The target is a protein from Eubacteriales bacteria that contains the N-terminal domain of the delta/epsilon subunit of the ATP synthase F1 complex. The binder is a nanobody, numbered sequentially along its chain rather than by an antibody scheme. All structures and binding outcomes described here come from computation, not experiment.

Target sequence: MLDRLTLTILTADKRFYQGDVKRINITNKEGILEILPNHIPLITTVIPSVTRFVDIEGKEHRLFTSAGIIRVKKGQVDLLCEDSKWVDNQ

Starting nanobody: EVQLVESGGGVVQPGGSLRLSCVASRIDVEDAVMAWYRQTPGNQRDWLATIADNGRKWYADSVKGRFTVSRDNAKNTVYLQMNSLRPEDTALYYCRDILYEYWGQGTLVTVSS

Backbone model:
């Protein structure tokens, strides 16, 4: 039983984020999905949106992520998009 | 208070074109991530196109090749050029600042013979 996800966010220019997180919320055309550590395998497209994740210390992070693809398998989450930037928590 | 005002909607025949405008106030579109959505009655708003502050653009598959998003920073305006319009494009069209979830009032596009 996994207690965390390994999250990698890649953009065209760089590895934007790499770390362990408790959960991540992403948006596809159907709506918002929450990914927890034992989520079943999933590949879906994502739309340009505000993506949110909670790190292992419990802090919430918000970022813009462009259109792209997310892959979830065995506690690994890879989000591949063209562009991303951090969004202040306001 | 941020305001977004869409315009340019109307009635058009299939195969026709329209250009929608979204004039922003109290934000600079140059620094925003702006998007177009549309909605038919009883359905959720569907994402169509996004233009980011760095000028990059993304489109939903349903409109790729037919619709073009652009902006004019001097006029603080975002545009949606819609070509080769089809009856299924009939909807209320909204612009949005996705970083701060501001929405406009919408402009109606009707595609019919």
């Amino acid at each position: 039983m996994l207690d965390r996800l390994t999250l990698t966010i890649l953009t065209a220019d760089k590895r934007f984020y790499q770390g362990d997180v408790k959960r991540i919320n992403i948006t596809n055309k159907e709506g918002i999905l929450e990914i927890l550590p034992n989520h079943i395998p999933l590949i879906t497209t994502v739309i340009p949106s505000v993506t949110r994740f909670v790190d292992i210390e419990g802090k919430e992070h918000r970022l813009f992520t462009s259109a792209g693809i997310i892959r979830v398998k065995k506690g690994q989450v890879d989000l591949l998009c063209e562009d991303s930037k951090w969004v202040d928590n306001q | 208070e941020v305001q977004l005002v869409e315009s340019g909607g109307g009635v058009v025949q299939p195969g026709g074109s329209l250009r929608l405008s979204c004039v922003a106030s109290r934000i600079d579109v140059e620094d925003a991530v702006m998007a177009w959505y549309r909605q038919t009655p009883g359905n959720q708003r569907d994402w169509l196109a996004t233009i980011a502050d760095n000028g990059r653009k993304w489109y939903a598959d349903s409109v790729k090749g037919r619709f073009t998003v652009s902006r004019d920073n001097a006029k603080n305006t975002v545009y949606l050029q819609m070509n080769s319009l089809r009856p299924e494009d009939t909807a209320l069209y909204y612009c949005r600042d996705i970083l701060y979830e501001y929405w406009g009032q919408g402009t109606l596009v009707t595609v019919s013979s």

The site spans strands and neighboring loops of the target. Its nonpolar residues include Ile47, Pro48, Val50, Phe64, Ala67 and Val87, and its charged residues include Arg52, Arg62, Glu82, Asp83 and Lys85.

In the starting model, the nanobody's framework places Trp47 against target Ile47 and Pro48, while its Gln44 hydrogen-bonds to the backbone of target Lys29. Val33 of CDR1 and Ile98 of CDR3 both meet target Phe64, and CDR2 supplies a mixture of packing and polar contacts. Each mutant is built on the current lead, the best design so far, and compared with it.

The T50A mutant probably binds the target far worse than the starting design. Thr50, in CDR2, rests against target Pro48, and with alanine there the complex has no reliable model. Alanine lacks both the hydroxyl and the methyl branch of threonine, so this substitution alone cannot show which matters.

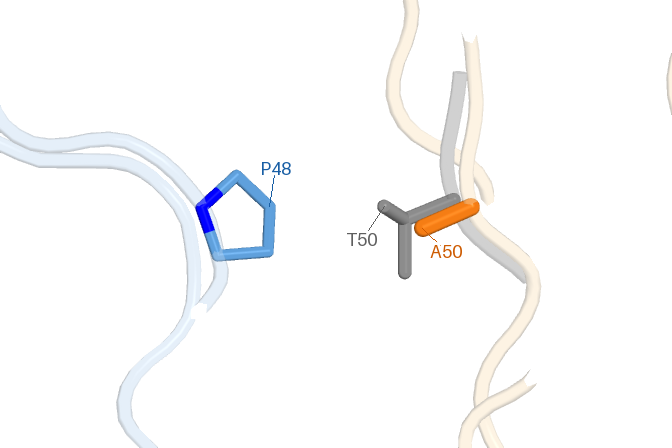
T50A beside target Pro48, with the old side chain in gray, the new one in orange and the target residue in blue. In every panel, a dashed line is a polar contact in that particular model; the text counts only contacts that most of the models share.

One would expect the E101R mutant to bind much more weakly than the current lead. Glu101, in CDR3, only grazes target Arg52, yet no dependable binding arrangement emerges once it becomes arginine. A plausible reason is that a positive charge now faces Arg52 and nearby Arg62, where a negative one was complementary.

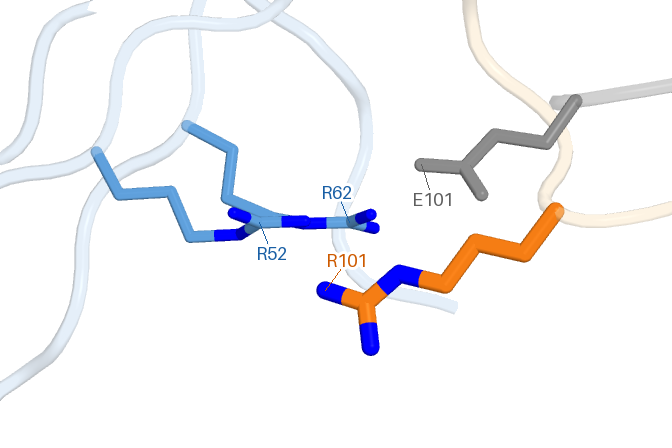
E101R with target Arg52 and Arg62.

If L99F were made, binding would probably be severely compromised. Leu99, in CDR3, lightly brushes target Val50, Phe64 and Val87, and the phenylalanine mutant cannot be placed on the target with confidence. These nonpolar neighbors might seem to invite a larger side chain, but a rigid aromatic ring may not fit among them.

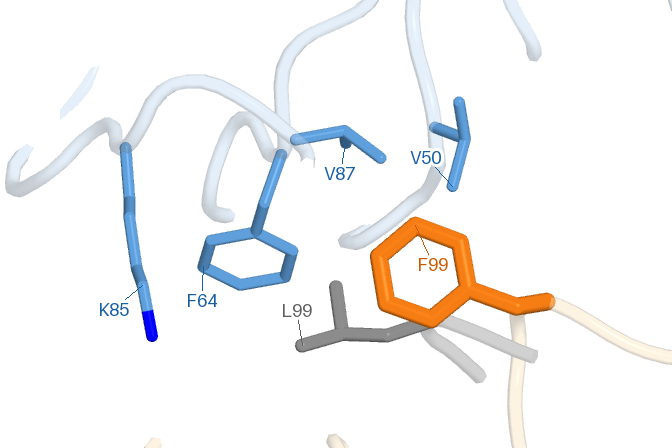
L99F with target Val50, Phe64, Lys85 and Val87.

I98K may render the nanobody far less potent at binding the target. Ile98, in CDR3, lies against target Ser49 and Phe64, whereas the lysine mutant yields no trustworthy complex. Burying a charge against an aromatic and otherwise uncharged surface likely costs hydration without offering a salt bridge in return.

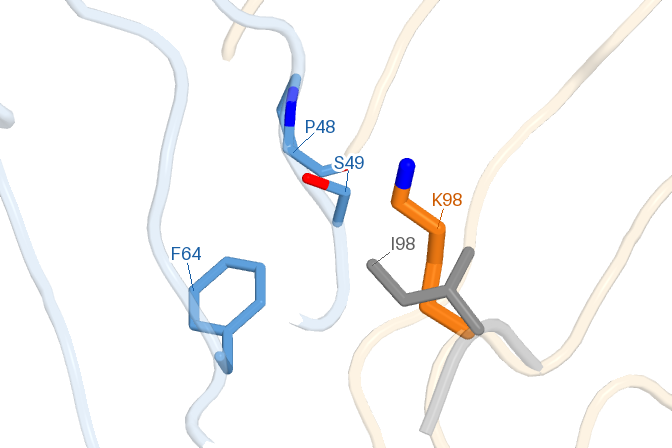
I98K laid onto the earlier design's pose, with target Pro48, Ser49 and Phe64.

A32S is predicted to strengthen binding. Neither alanine nor serine at this CDR1 position keeps a steady contact with the target, but elsewhere the nanobody's Leu99 gains packing against target Lys85. The effect appears indirect, perhaps a small adjustment in how the loops sit together. This mutant becomes the current lead.

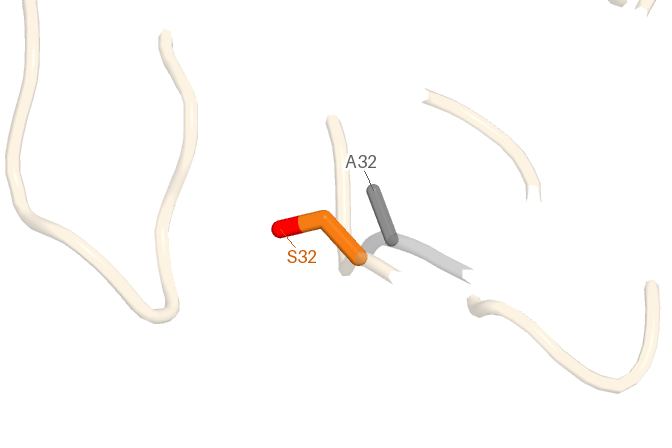
A32S, with no target residue close enough to be drawn.

The next substitution modeled is W58F, and it appears to impair binding greatly. Trp58, in CDR2, spreads across target Pro48, Phe64, Ser66, Ala67, Glu82 and Asp83, and donates a hydrogen bond to Glu82. With phenylalanine, the position of the nanobody becomes uncertain. Aromatic character alone seems insufficient, since the smaller ring covers less surface and has no NH to donate.

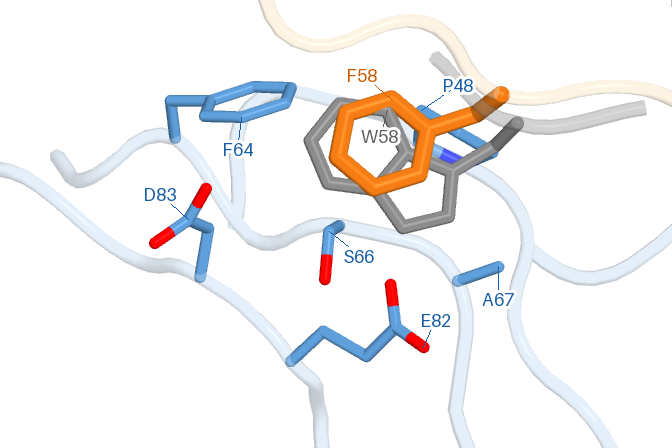
W58F with target Pro48, Phe64, Ser66, Ala67, Glu82 and Asp83.

The N54D mutant probably binds far worse than the current lead. Asn54, in CDR2, hydrogen-bonds to target Asp83, and no credible complex is found with aspartate. The shape is nearly unchanged, but an amide that can donate a hydrogen bond becomes a carboxylate, which would be expected to repel Asp83.

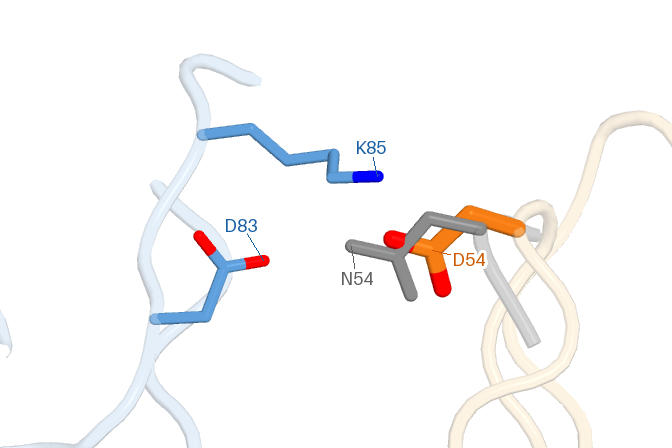
N54D with target Asp83 and Lys85.

One would expect D53K to leave the nanobody binding much more weakly. Asp53, also in CDR2, forms a salt bridge with target Lys85, while the lysine mutant has no well-defined place on the target. Reversing the charge presumably turns attraction into repulsion. Adjacent positions can thus have opposite needs, with an acid suiting 53 but apparently not 54.

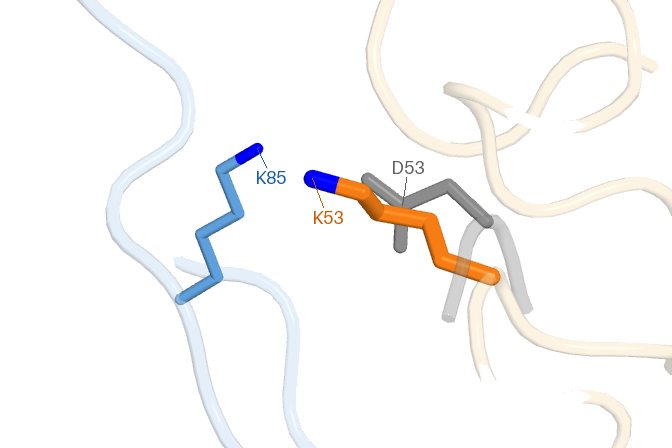
D53K with target Lys85.

If W58L were made, binding would probably suffer badly. Leucine can reproduce neither the broad, flat coverage that Trp58 gives the target around Pro48 and Phe64 nor its hydrogen bond to Glu82, and the modeled complex is again unreliable. Together with W58F, this suggests a need for the indole itself, although its size and its hydrogen bond are not tested separately.

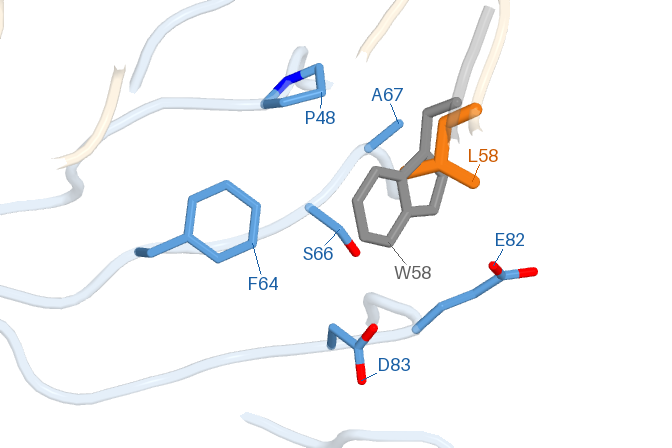
W58L with target Pro48, Phe64, Ser66, Ala67, Glu82 and Asp83.

I98N may make the nanobody a far less potent binder. In the current lead, Ile98 sits snugly against target Pro48, Ser49 and Phe64. Asparagine only skims Pro48, Ser49 and Val50, losing Phe64, and the nanobody's Trp58 also loses its packing on target Ala67. Since a neutral polar residue fares poorly here, as lysine does, the likely requirement is nonpolar bulk.

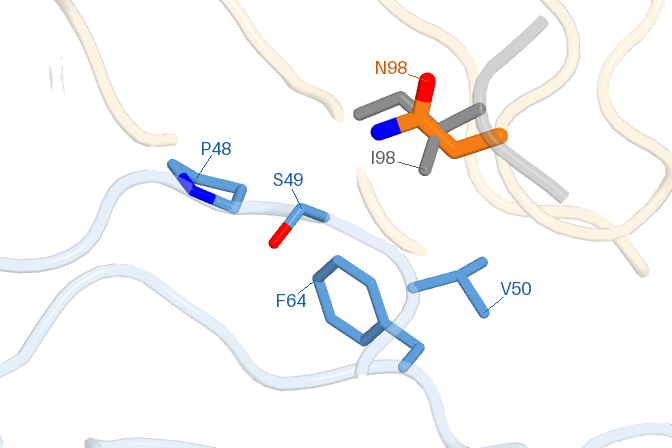
I98N with target Pro48, Ser49, Val50 and Phe64.

D53Q is predicted to weaken binding. The salt bridge from Asp53 to target Lys85 gives way to a glancing contact from glutamine. In CDR3, Ile98 loses its packing on target Phe64 and Leu99 its packing on Lys85, although the Leu99 backbone gains a hydrogen bond to target Arg62. That new bond apparently does not repay the loss of the ion pair and the packing.

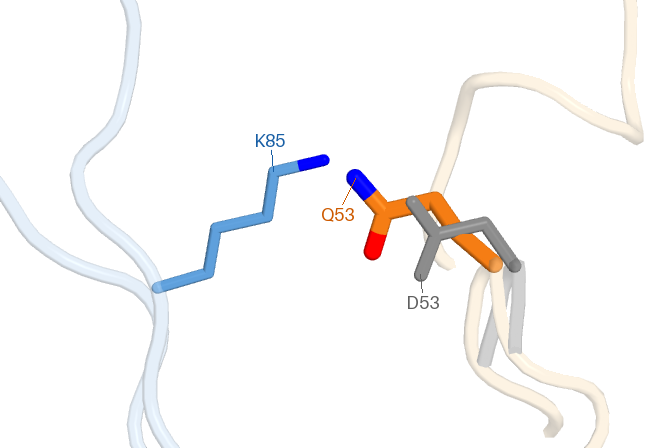
D53Q with target Lys85.

Modeled next is L99K, which appears to impair binding severely. Leu99 now nestles against target Phe64 and Lys85, and replacing it with lysine leaves no convincing model of the complex. The new amino group would lie among nonpolar residues and near the like charge of Lys85, both probably unfavorable.

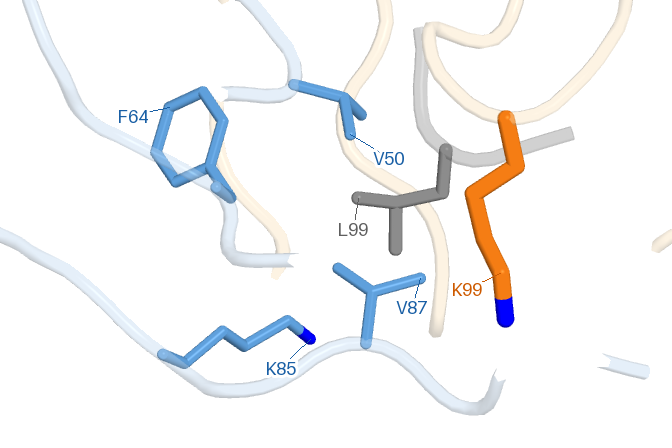
L99K laid onto the earlier design's pose, with target Val50, Phe64, Lys85 and Val87.

The D53N mutant probably binds the target worse than the current lead. Asparagine keeps the size of aspartate but makes only marginal contact with target Lys85 in place of the salt bridge. This is the cleanest evidence that the charge matters. The series is consistent, as both neutral amides lower predicted binding and the positive lysine lowers it much further.

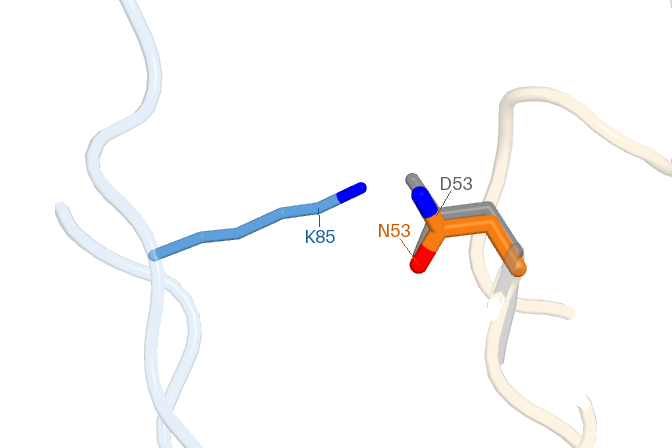
D53N with target Lys85.

One would expect the E101I mutant to bind far more weakly. In the current lead, Glu101 forms salt bridges with target Arg52 and Arg62, a closer engagement than in the starting model. Isoleucine can form neither, and the nanobody's placement becomes doubtful. Repulsion alone is therefore unlikely to explain E101R, since the carboxylate itself seems to be needed.

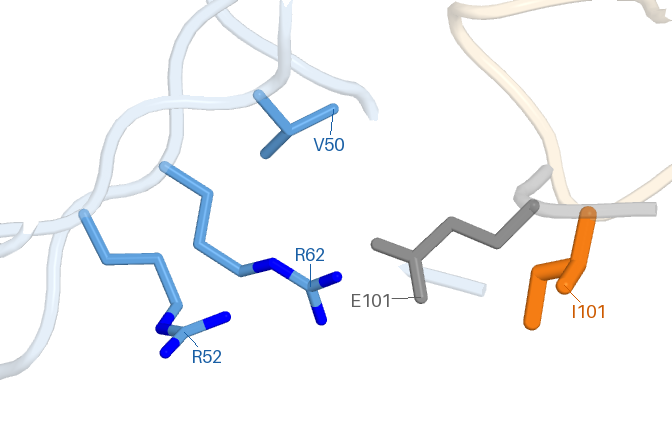
E101I with target Val50, Arg52 and Arg62.

If E30K were made, binding would probably be improved. The nanobody's residue 30, in CDR1, has no persistent contact with the target as either glutamate or lysine, and Leu99 even loses its packing on target Lys85. The contacts do not explain the gain, though longer-range electrostatics or a change in loop preference could contribute. The mutant, now carrying A32S/E30K, becomes the current lead.

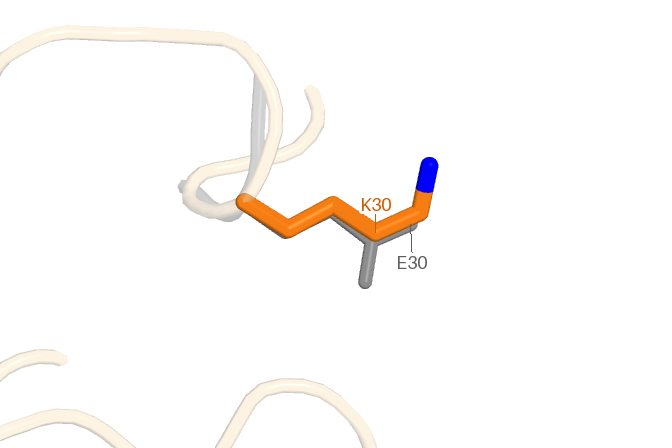
E30K, with no target residue close enough to be drawn.

L99V may render the nanobody less potent at binding the target. Leu99 lies against target Phe64, whereas the shorter valine packs against Val87 instead and makes a backbone hydrogen bond to Arg62. The penalty is milder than with phenylalanine or lysine in earlier leads. An aliphatic side chain seems best tolerated here, with leucine having the reach to meet Phe64.

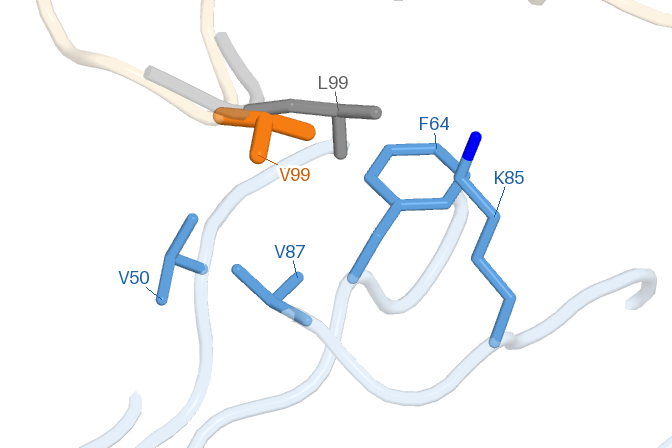
L99V with target Val50, Phe64, Lys85 and Val87.

T50V is predicted to weaken binding greatly. Valine, almost the same shape as threonine, still rests on target Pro48, but the nanobody's Trp58 loses its packing on Pro48 and Ala67. Because alanine and valine both lack the hydroxyl, that group may help hold CDR2 and Trp58 in position. This remains an inference, as Thr50 shows no hydrogen bond to the target.

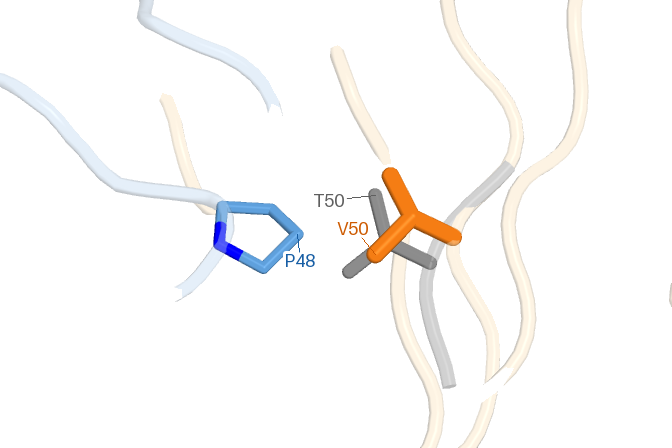
T50V with target Pro48.

The best design overall is the A32S/E30K nanobody. It is predicted to bind far better than the starting design, and its interface is modeled with confidence.

Final nanobody: EVQLVESGGGVVQPGGSLRLSCVASRIDVKDSVMAWYRQTPGNQRDWLATIADNGRKWYADSVKGRFTVSRDNAKNTVYLQMNSLRPEDTALYYCRDILYEYWGQGTLVTVSS

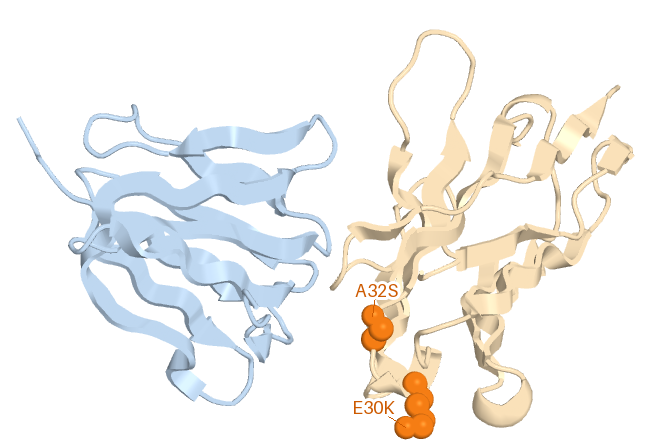
The whole final complex, with the target in pale blue, the nanobody in pale orange and the side chains that differ from the start as orange spheres.

For this target, the predictions favor close nonpolar packing around its Pro48 and Phe64. On the nanobody, that means tryptophan at 58, which also hydrogen-bonds to target Glu82, isoleucine at 98, leucine at 99 and threonine, with its hydroxyl, at 50. Around this core they favor matched polar partners: aspartate at 53 for target Lys85, the asparagine amide at 54 for target Asp83, and glutamate at 101 for target Arg52. The nanobody's Val33, Gln44, Trp47 and Arg56 also contact the target in the final model, but their preferences are untested.

The predictions disfavor a smaller residue at 58, a polar or charged one at 98, and a bulkier, shorter or positive one at 99. They also argue against removing the hydroxyl at 50, placing an acid at 54, and neutralizing or reversing the acids at 53 and 101. Every substitution tried at a contacting position lowers predicted binding, even the conservative ones. The computed gains come from Ser32 and Lys30 in CDR1, so the favored approach is to preserve the contacting side chains and explore nearby loop positions that make no steady contact with the target.